# Side-chain substitutions in a minibinder against a DinB-like protein

The target was a DinB-like domain-containing protein from Chloracidobacterium, possibly represented here by a single domain.

Target sequence: MPILRSLTQEYKRLLTESHTCLNAIPEAALYWRPALPHHDFSNRSSGESFIALAGGIEYVINGILSNYWDHPAEWTMRETLSTPARLQQYLTDVISLTSKFEATLTDDDLPKVIYLPTPRQTTIGTLLVERLALAAQHYGQAMATWRAFLSTTHHTAPPPIPPESETGT

Its site centered on two stretches: G63 to D70, running from a helix into a loop, and I114 to P119, running from a strand into a loop. Both offered aromatic side chains, with an acid, D70, in the first and prolines in the second.

The starting design was a 75-residue minibinder: MTAAEAIEAAEERFERLVERFRRGESPDDSDVDEFEEAGVSIRIFFERTDEARFLVLELTNGSKRRTLYYQVDRQ

Computed backbone of the complex, before any changes:
């Protein structure tokens, strides 16, 4: 199997698994943030992690295909993607974009040099591998936050001091 | 004019510039601009790194900011 197709199949797998997980995540849990996040990770809800997963894939694919580097603003998309069904539709759109990408490129494109506006020089293949790793990381965080929601809401413990307001701040 | 209309007009102007550069037109000083409309700060400018040159659209509306990059020297 071509390397490009292996990469895009894994992108689609992560996007599809995210879409399926959202069937079980109620609207109230979608943007719930843990009160005491681990210092090694950004404090994100499951919804924000799924947005980072899909938005990161969209950013890289559109940049490679169209030379437009339009990083999706996670906070703006949260307002637009306010329900599980709306987020699922976005995931479906990114799956379609990934399929178009797969049909447009071949393995011969992977060593081609590309310039990111961050700035950074890399190759298409390197960028795709890095994005896959980040997408898997975002998926893992989304699932961990969802499990934390279930554990917190089912134990009747008082909620921790809210992330938005803390008495000692 | 509303902030949403100003943003849309700036995006359409940016897309027309991008199409001109895709057709091989050379950039010149008249392609850059900076202005404010309906509370939206709009900047169109070039940004150069050692290896690449980007046409940039920067939109700022209060605390919200969006930046679009198009690489003008990519083959």
């Amino acid at each position: 199997m071509p390397i490009l197709r292996s990469l895009t199949q894994e992108y689609k797998r992560l996007l599809t698994e995210s879409h399926t997980c959202l069937n079980a995540i109620p609207e109230a849990a979608l943007y719930w943030r843990p009160a005491l996040p681990h210092h090694d990770f950004s404090n994100r809800s499951s919804g924000e992690s799924f947005i980072a997963l899909a938005g990161g894939i969209e950013y890289v694919i559109n940049g490679i295909l169209s030379n437009y580097w339009d990083h999706p603003a996670e906070w703006t998309m949260r307002e637009t993607l306010s329900t599980p069904a709306r987020l699922q539709q976005y995931l479906t759109d990114v799956i379609s974009l990934t399929s178009k990408f797969e049909a447009t490129l071949t393995d011969d494109d992977l060593p081609k040099v590309i310039y990111l506006p961050t700035p950074r020089q890399t190759t298409i293949g390197t960028l795709l591998v890095e994005r896959l790793a980040l997408a898997a990381q975002h998926y893992g965080q989304a699932m961990a936050t969802w499990r934390a929601f279930l554990s917190t809401t089912h134990h009747t413990a008082p909620p921790p001091i809210p992330p938005e307001s803390e008495t000692g701040t | 004019m509303t902030a949403a209309e100003a943003i849309e007009a700036a995006e359409e102007r940016f897309e027309r510039l991008v199409e001109r550069f895709r057709r091989g037109e050379s950039p010149d000083d008249s392609d850059v601009d900076e202005f404010e409309e309906a509370g939206v700060s709009i900047r169109i400018f070039f940004e150069r790194t050692d290896e690449a040159r980007f046409l940039v659209l920067e939109l700022t509306n209060g605390s919200k900011r969006r930046t679009l990059y198009y690489q003008v020297d990519r083959q």

All structures and binding effects described here were computed, and would need experiments to confirm them. Substitutions always refer to the binder, and each mutant was built from and compared with the best design so far.

## The third and fourth strands

The first mutant was F54P+T67S. Binder F54, on the third strand, had packed against target Y115 and P117, while binder T67, on the fourth, only grazed target W69 and D70. The modelled interface deteriorated. S67 remained peripheral, P54 made no lasting contact, and binder R74 lost its hydrogen bonds to target I64 and N67. Proline removes the aromatic ring and suits strands poorly, making it the likelier cause, although the substitutions were not separated.

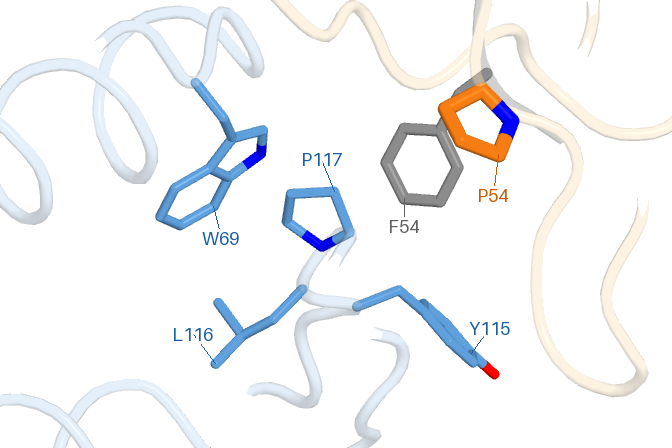
F54P beside target W69, Y115, L116 and P117, with the old side chain gray, the new one orange and target residues blue. Throughout, dashed lines are the polar contacts of just the one model drawn; only those that persist from model to model count as bonds in the text.

A52G+Y69V altered both strands. Binder A52 had rested on target Y115, and binder Y69 had packed against target W69 and P117 while hydrogen-bonding to W69, backbone to backbone. Computed binding went down sharply, and the binder could not be placed reliably. Both substitutions removed nonpolar surface, and either could have been responsible.

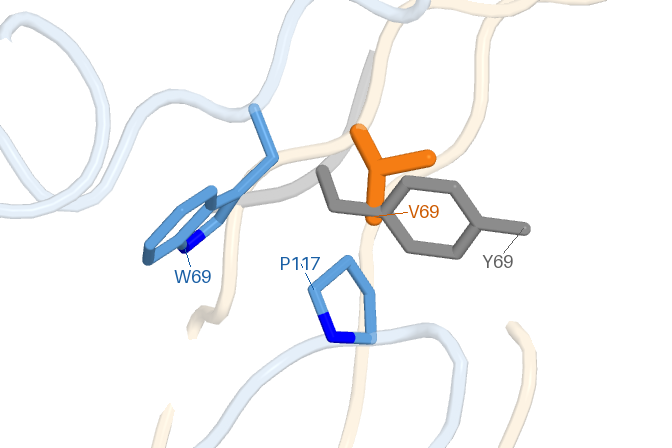
Y69V near target W69 and P117.

Y69L changed the same tyrosine alone, setting an aliphatic side chain by target W69 and P117. It was predicted to be harmful, and the binding arrangement was uncertain. Hydrophobicity alone was apparently insufficient here.

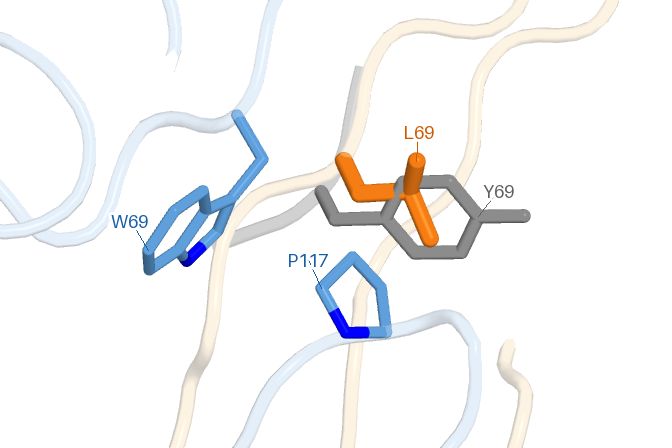
Y69L with target W69 and P117.

R66G removed a fourth-strand arginine that formed a salt bridge with target D70. The result was a predicted loss, with no dependable model of the complex. Glycine cannot pair with the acid, and its flexibility may also have loosened the strand.

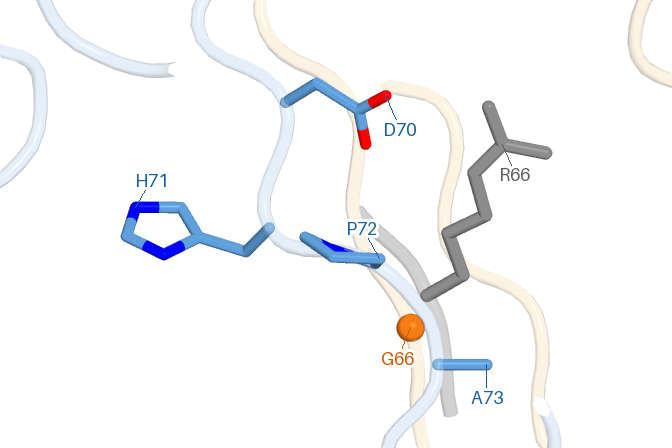
R66G alongside target D70, H71, P72 and A73.

## The first helix and the face toward P117

E8A replaced a first-helix glutamate that had no persistent contact with the target. It was predicted to be harmless, though no better, and was not retained. Alanine also stayed clear of the target, which probably explained the indifference, although binder Y69 stopped packing on target W69.

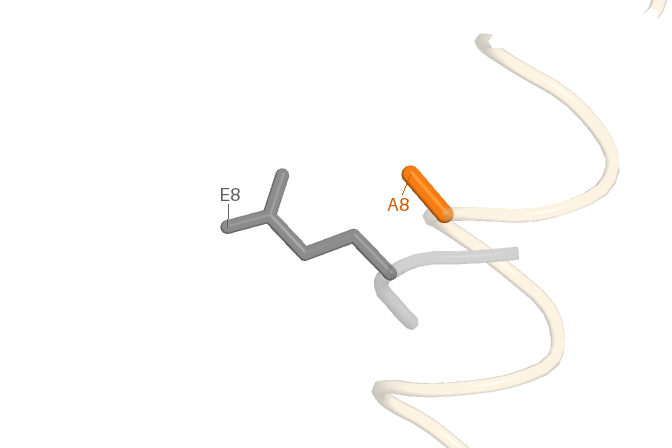
E8A, with no target residue near enough to be drawn.

F54W enlarged the ring that lay against target Y115 and P117. The modelled interface improved greatly, and this mutant became the best design so far. Tryptophan kept both partners and reached target W69 and L116, so its broader surface plausibly bridged the two stretches of the site. Elsewhere, binder A4 and I7 gained contact with target E79 and T76, respectively.

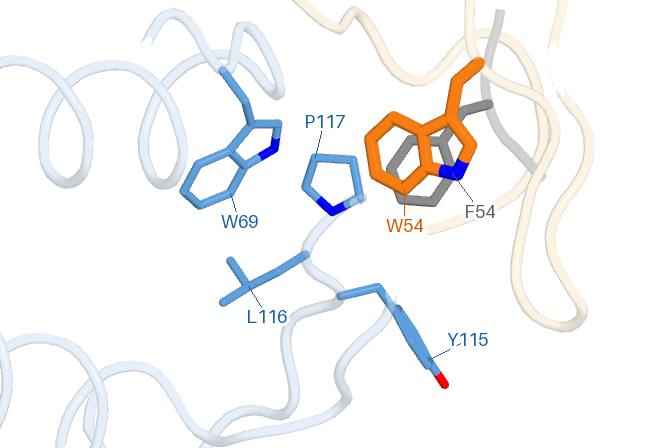
F54W among target W69, Y115, L116 and P117.

W54F+Y70R reversed that enlargement and replaced binder Y70, a fourth-strand residue packed against target N67 and Y68. The pair was predicted to destabilize the complex severely, and no convincing placement emerged. Giving up tryptophan presumably cost something. However, the starting design had docked with F54, suggesting that exchanging the Y70 ring for a flexible, charged chain did further damage.

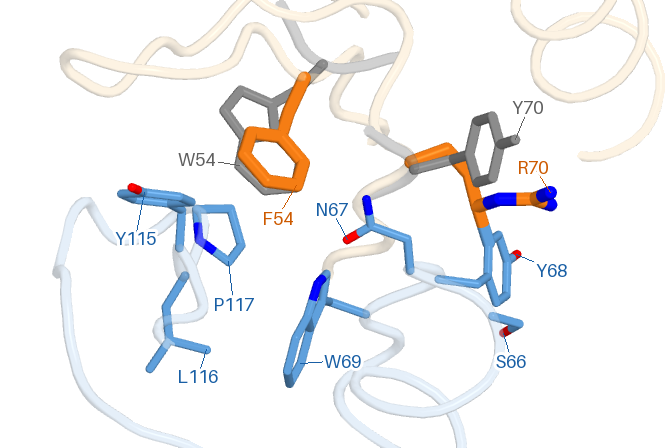
W54F+Y70R with target residues including N67, Y68, W69, Y115 and P117.

## Strand pairing and its flanks

Q71F concerned a fourth-strand glutamine that touched target N67 and shared a backbone hydrogen bond with it. Computed binding fell steeply. Phenylalanine preserved those interactions and added packing on target Y115, but binder A4 and I7 lost their contacts, and binder R22 lost a hydrogen bond to target S66. The bulky ring may have shifted the binder at the expense of its first helix.

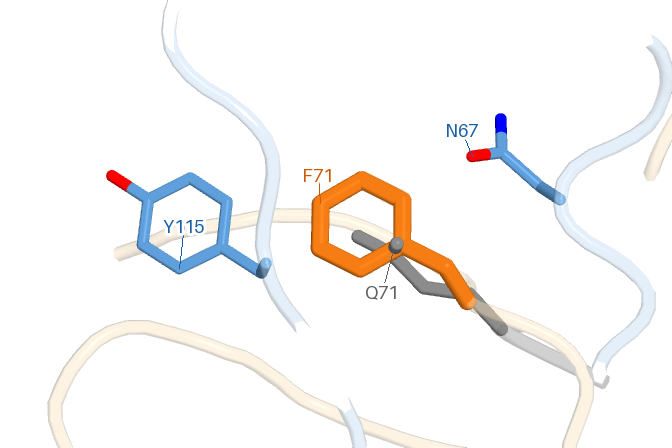
Q71F next to target N67 and Y115.

Y69F removed only the hydroxyl from binder Y69, which now packed on target P117 and still paired with the W69 backbone. A large predicted loss followed. Both local interactions survived, while the same first-helix contacts disappeared as with Q71F. The local contacts did not explain why the hydroxyl mattered, but no replacement tried had matched tyrosine.

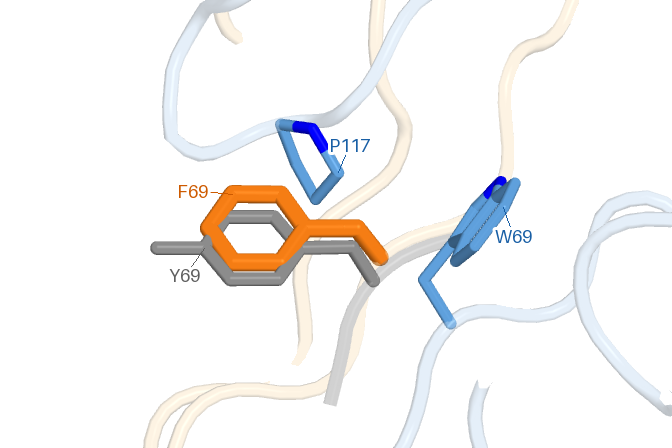
Y69F beside target W69 and P117.

T49I, on the second strand, replaced a threonine that lay against target P119. This substitution was predicted to be harmful. Isoleucine reached target P117 as well as P119, yet the same first-helix contacts were lost again, possibly outweighing the extra packing.

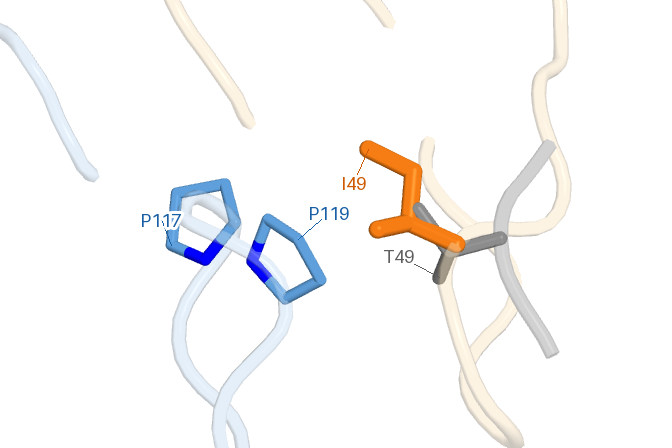
T49I near target P117 and P119.

R66E reversed the charge of binder R66, which by now touched target A73 and hydrogen-bonded to T76 besides pairing with D70. The modelled interface deteriorated badly, leaving the binder's position unresolved. Like glycine, glutamate could not form the salt bridge, and it probably also repelled target D70.

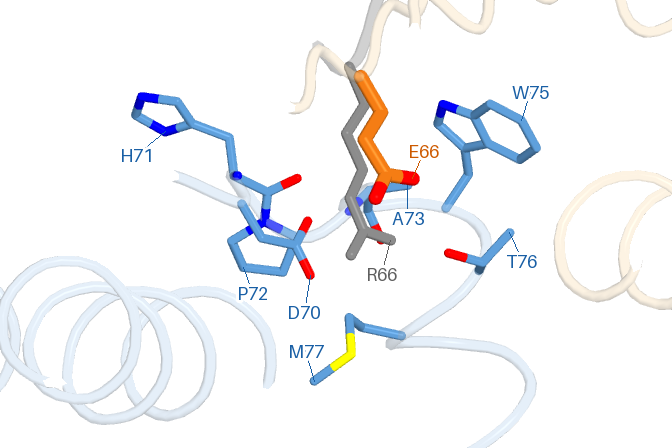
R66E with target residues including D70, A73 and T76.

T49I+L68I combined the earlier substitution opposite target P119 with one at binder L68, a fourth-strand residue touching target Y68 and D70. Computed binding went up, and both substitutions were carried forward. Binder I49 again covered target P117 and P119, I68 kept the leucine's partners, and this time the first-helix contacts survived. Since T49I alone had been unfavorable, L68I made the difference in this background, perhaps because β-branched residues suit strands. It was never tested without T49I.

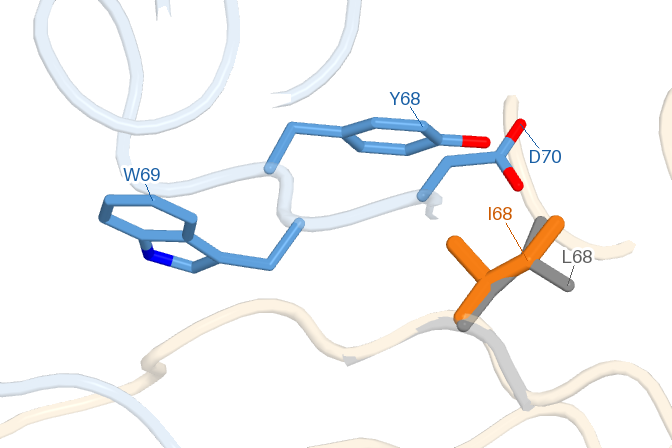
L68I against target Y68, W69 and D70.

## The surface from Y115 to P119

I49M offered a longer, more flexible side chain where isoleucine had contacted target P117 and P119. Computed binding was essentially unchanged, and isoleucine was kept. Methionine touched only P117, suggesting some latitude in how this edge was covered.

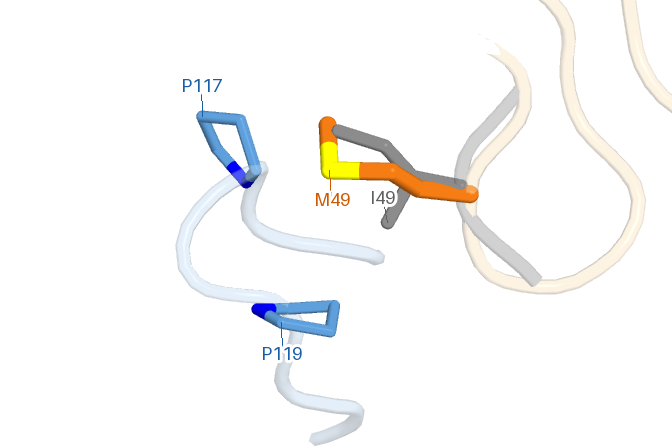
I49M with target P117 and P119.

W54R placed a charge where the tryptophan was packing against target W69, L116 and P117. It was predicted to destabilize the complex. Arginine hydrogen-bonded to the P117 backbone but gave up that packing, and binder I49 lost contact with both target prolines. A polar bond was apparently poor compensation for a broad ring on this largely nonpolar patch.

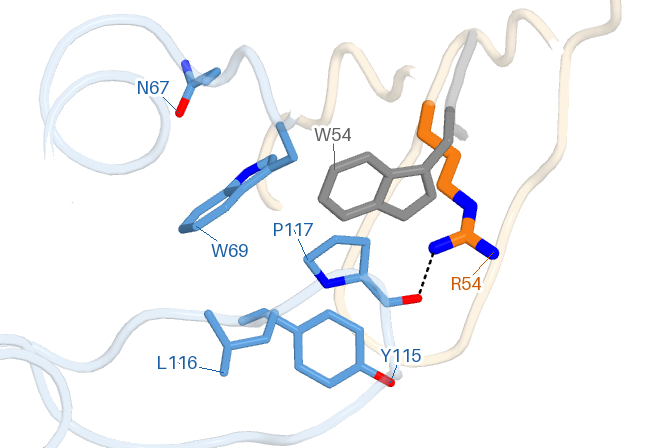
W54R near target W69, Y115, L116 and P117.

E51P changed the loop between the second and third strands, where the glutamate no longer made steady contact with the target. It brought a predicted gain and was retained. Proline packed against target Y115, as did binder Q71. Proline rings often sit well on aromatic faces, and this one may also have stiffened the loop, whereas position 54 lay within a strand.

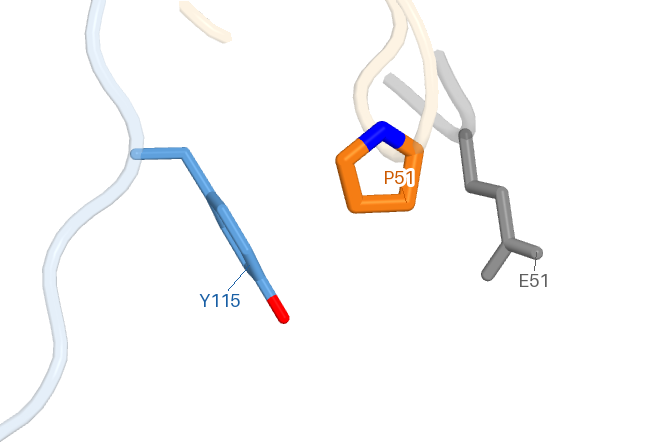
E51P beside target Y115.

## Requirements of the site

The best design overall carried T49I+E51P+F54W+L68I. Its predicted binding was far better than that of the starting design, and its interface was modelled with confidence.

Final sequence: MTAAEAIEAAEERFERLVERFRRGESPDDSDVDEFEEAGVSIRIFFERIDPARWLVLELTNGSKRRTIYYQVDRQ

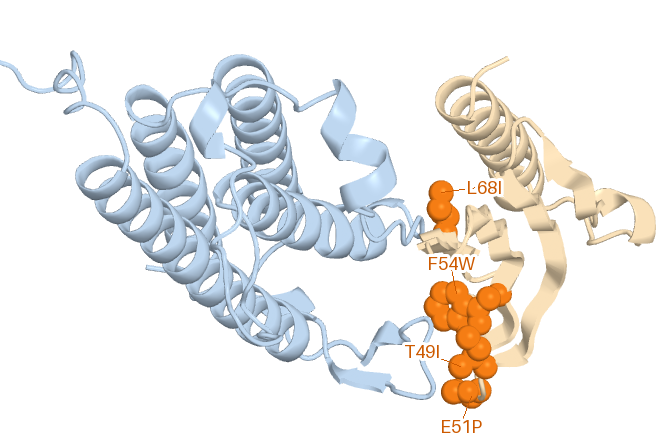
The final complex, with the target pale blue, the binder pale orange and side chains that differ from the start shown as orange spheres.

The predictions favored a binder whose fourth strand paired with the target backbone at W69, with tyrosine at binder position 69 and arginine at 66 facing target D70. They favored tryptophan at 54 across target W69 and Y115 to P117, and proline at 51 against target Y115. Isoleucine or methionine served at 49, in the presence of isoleucine at 68. Binder Y70 and Q71 were best retained near target N67, while first-helix F14 and V18, never varied, covered target Y68.

The predictions argued against smaller or charged residues at 54, glycine or an acid at 66, loss of tyrosine at 69, and phenylalanine at 71. Extra local packing did not pay when it came with the loss of the first helix's outlying contacts.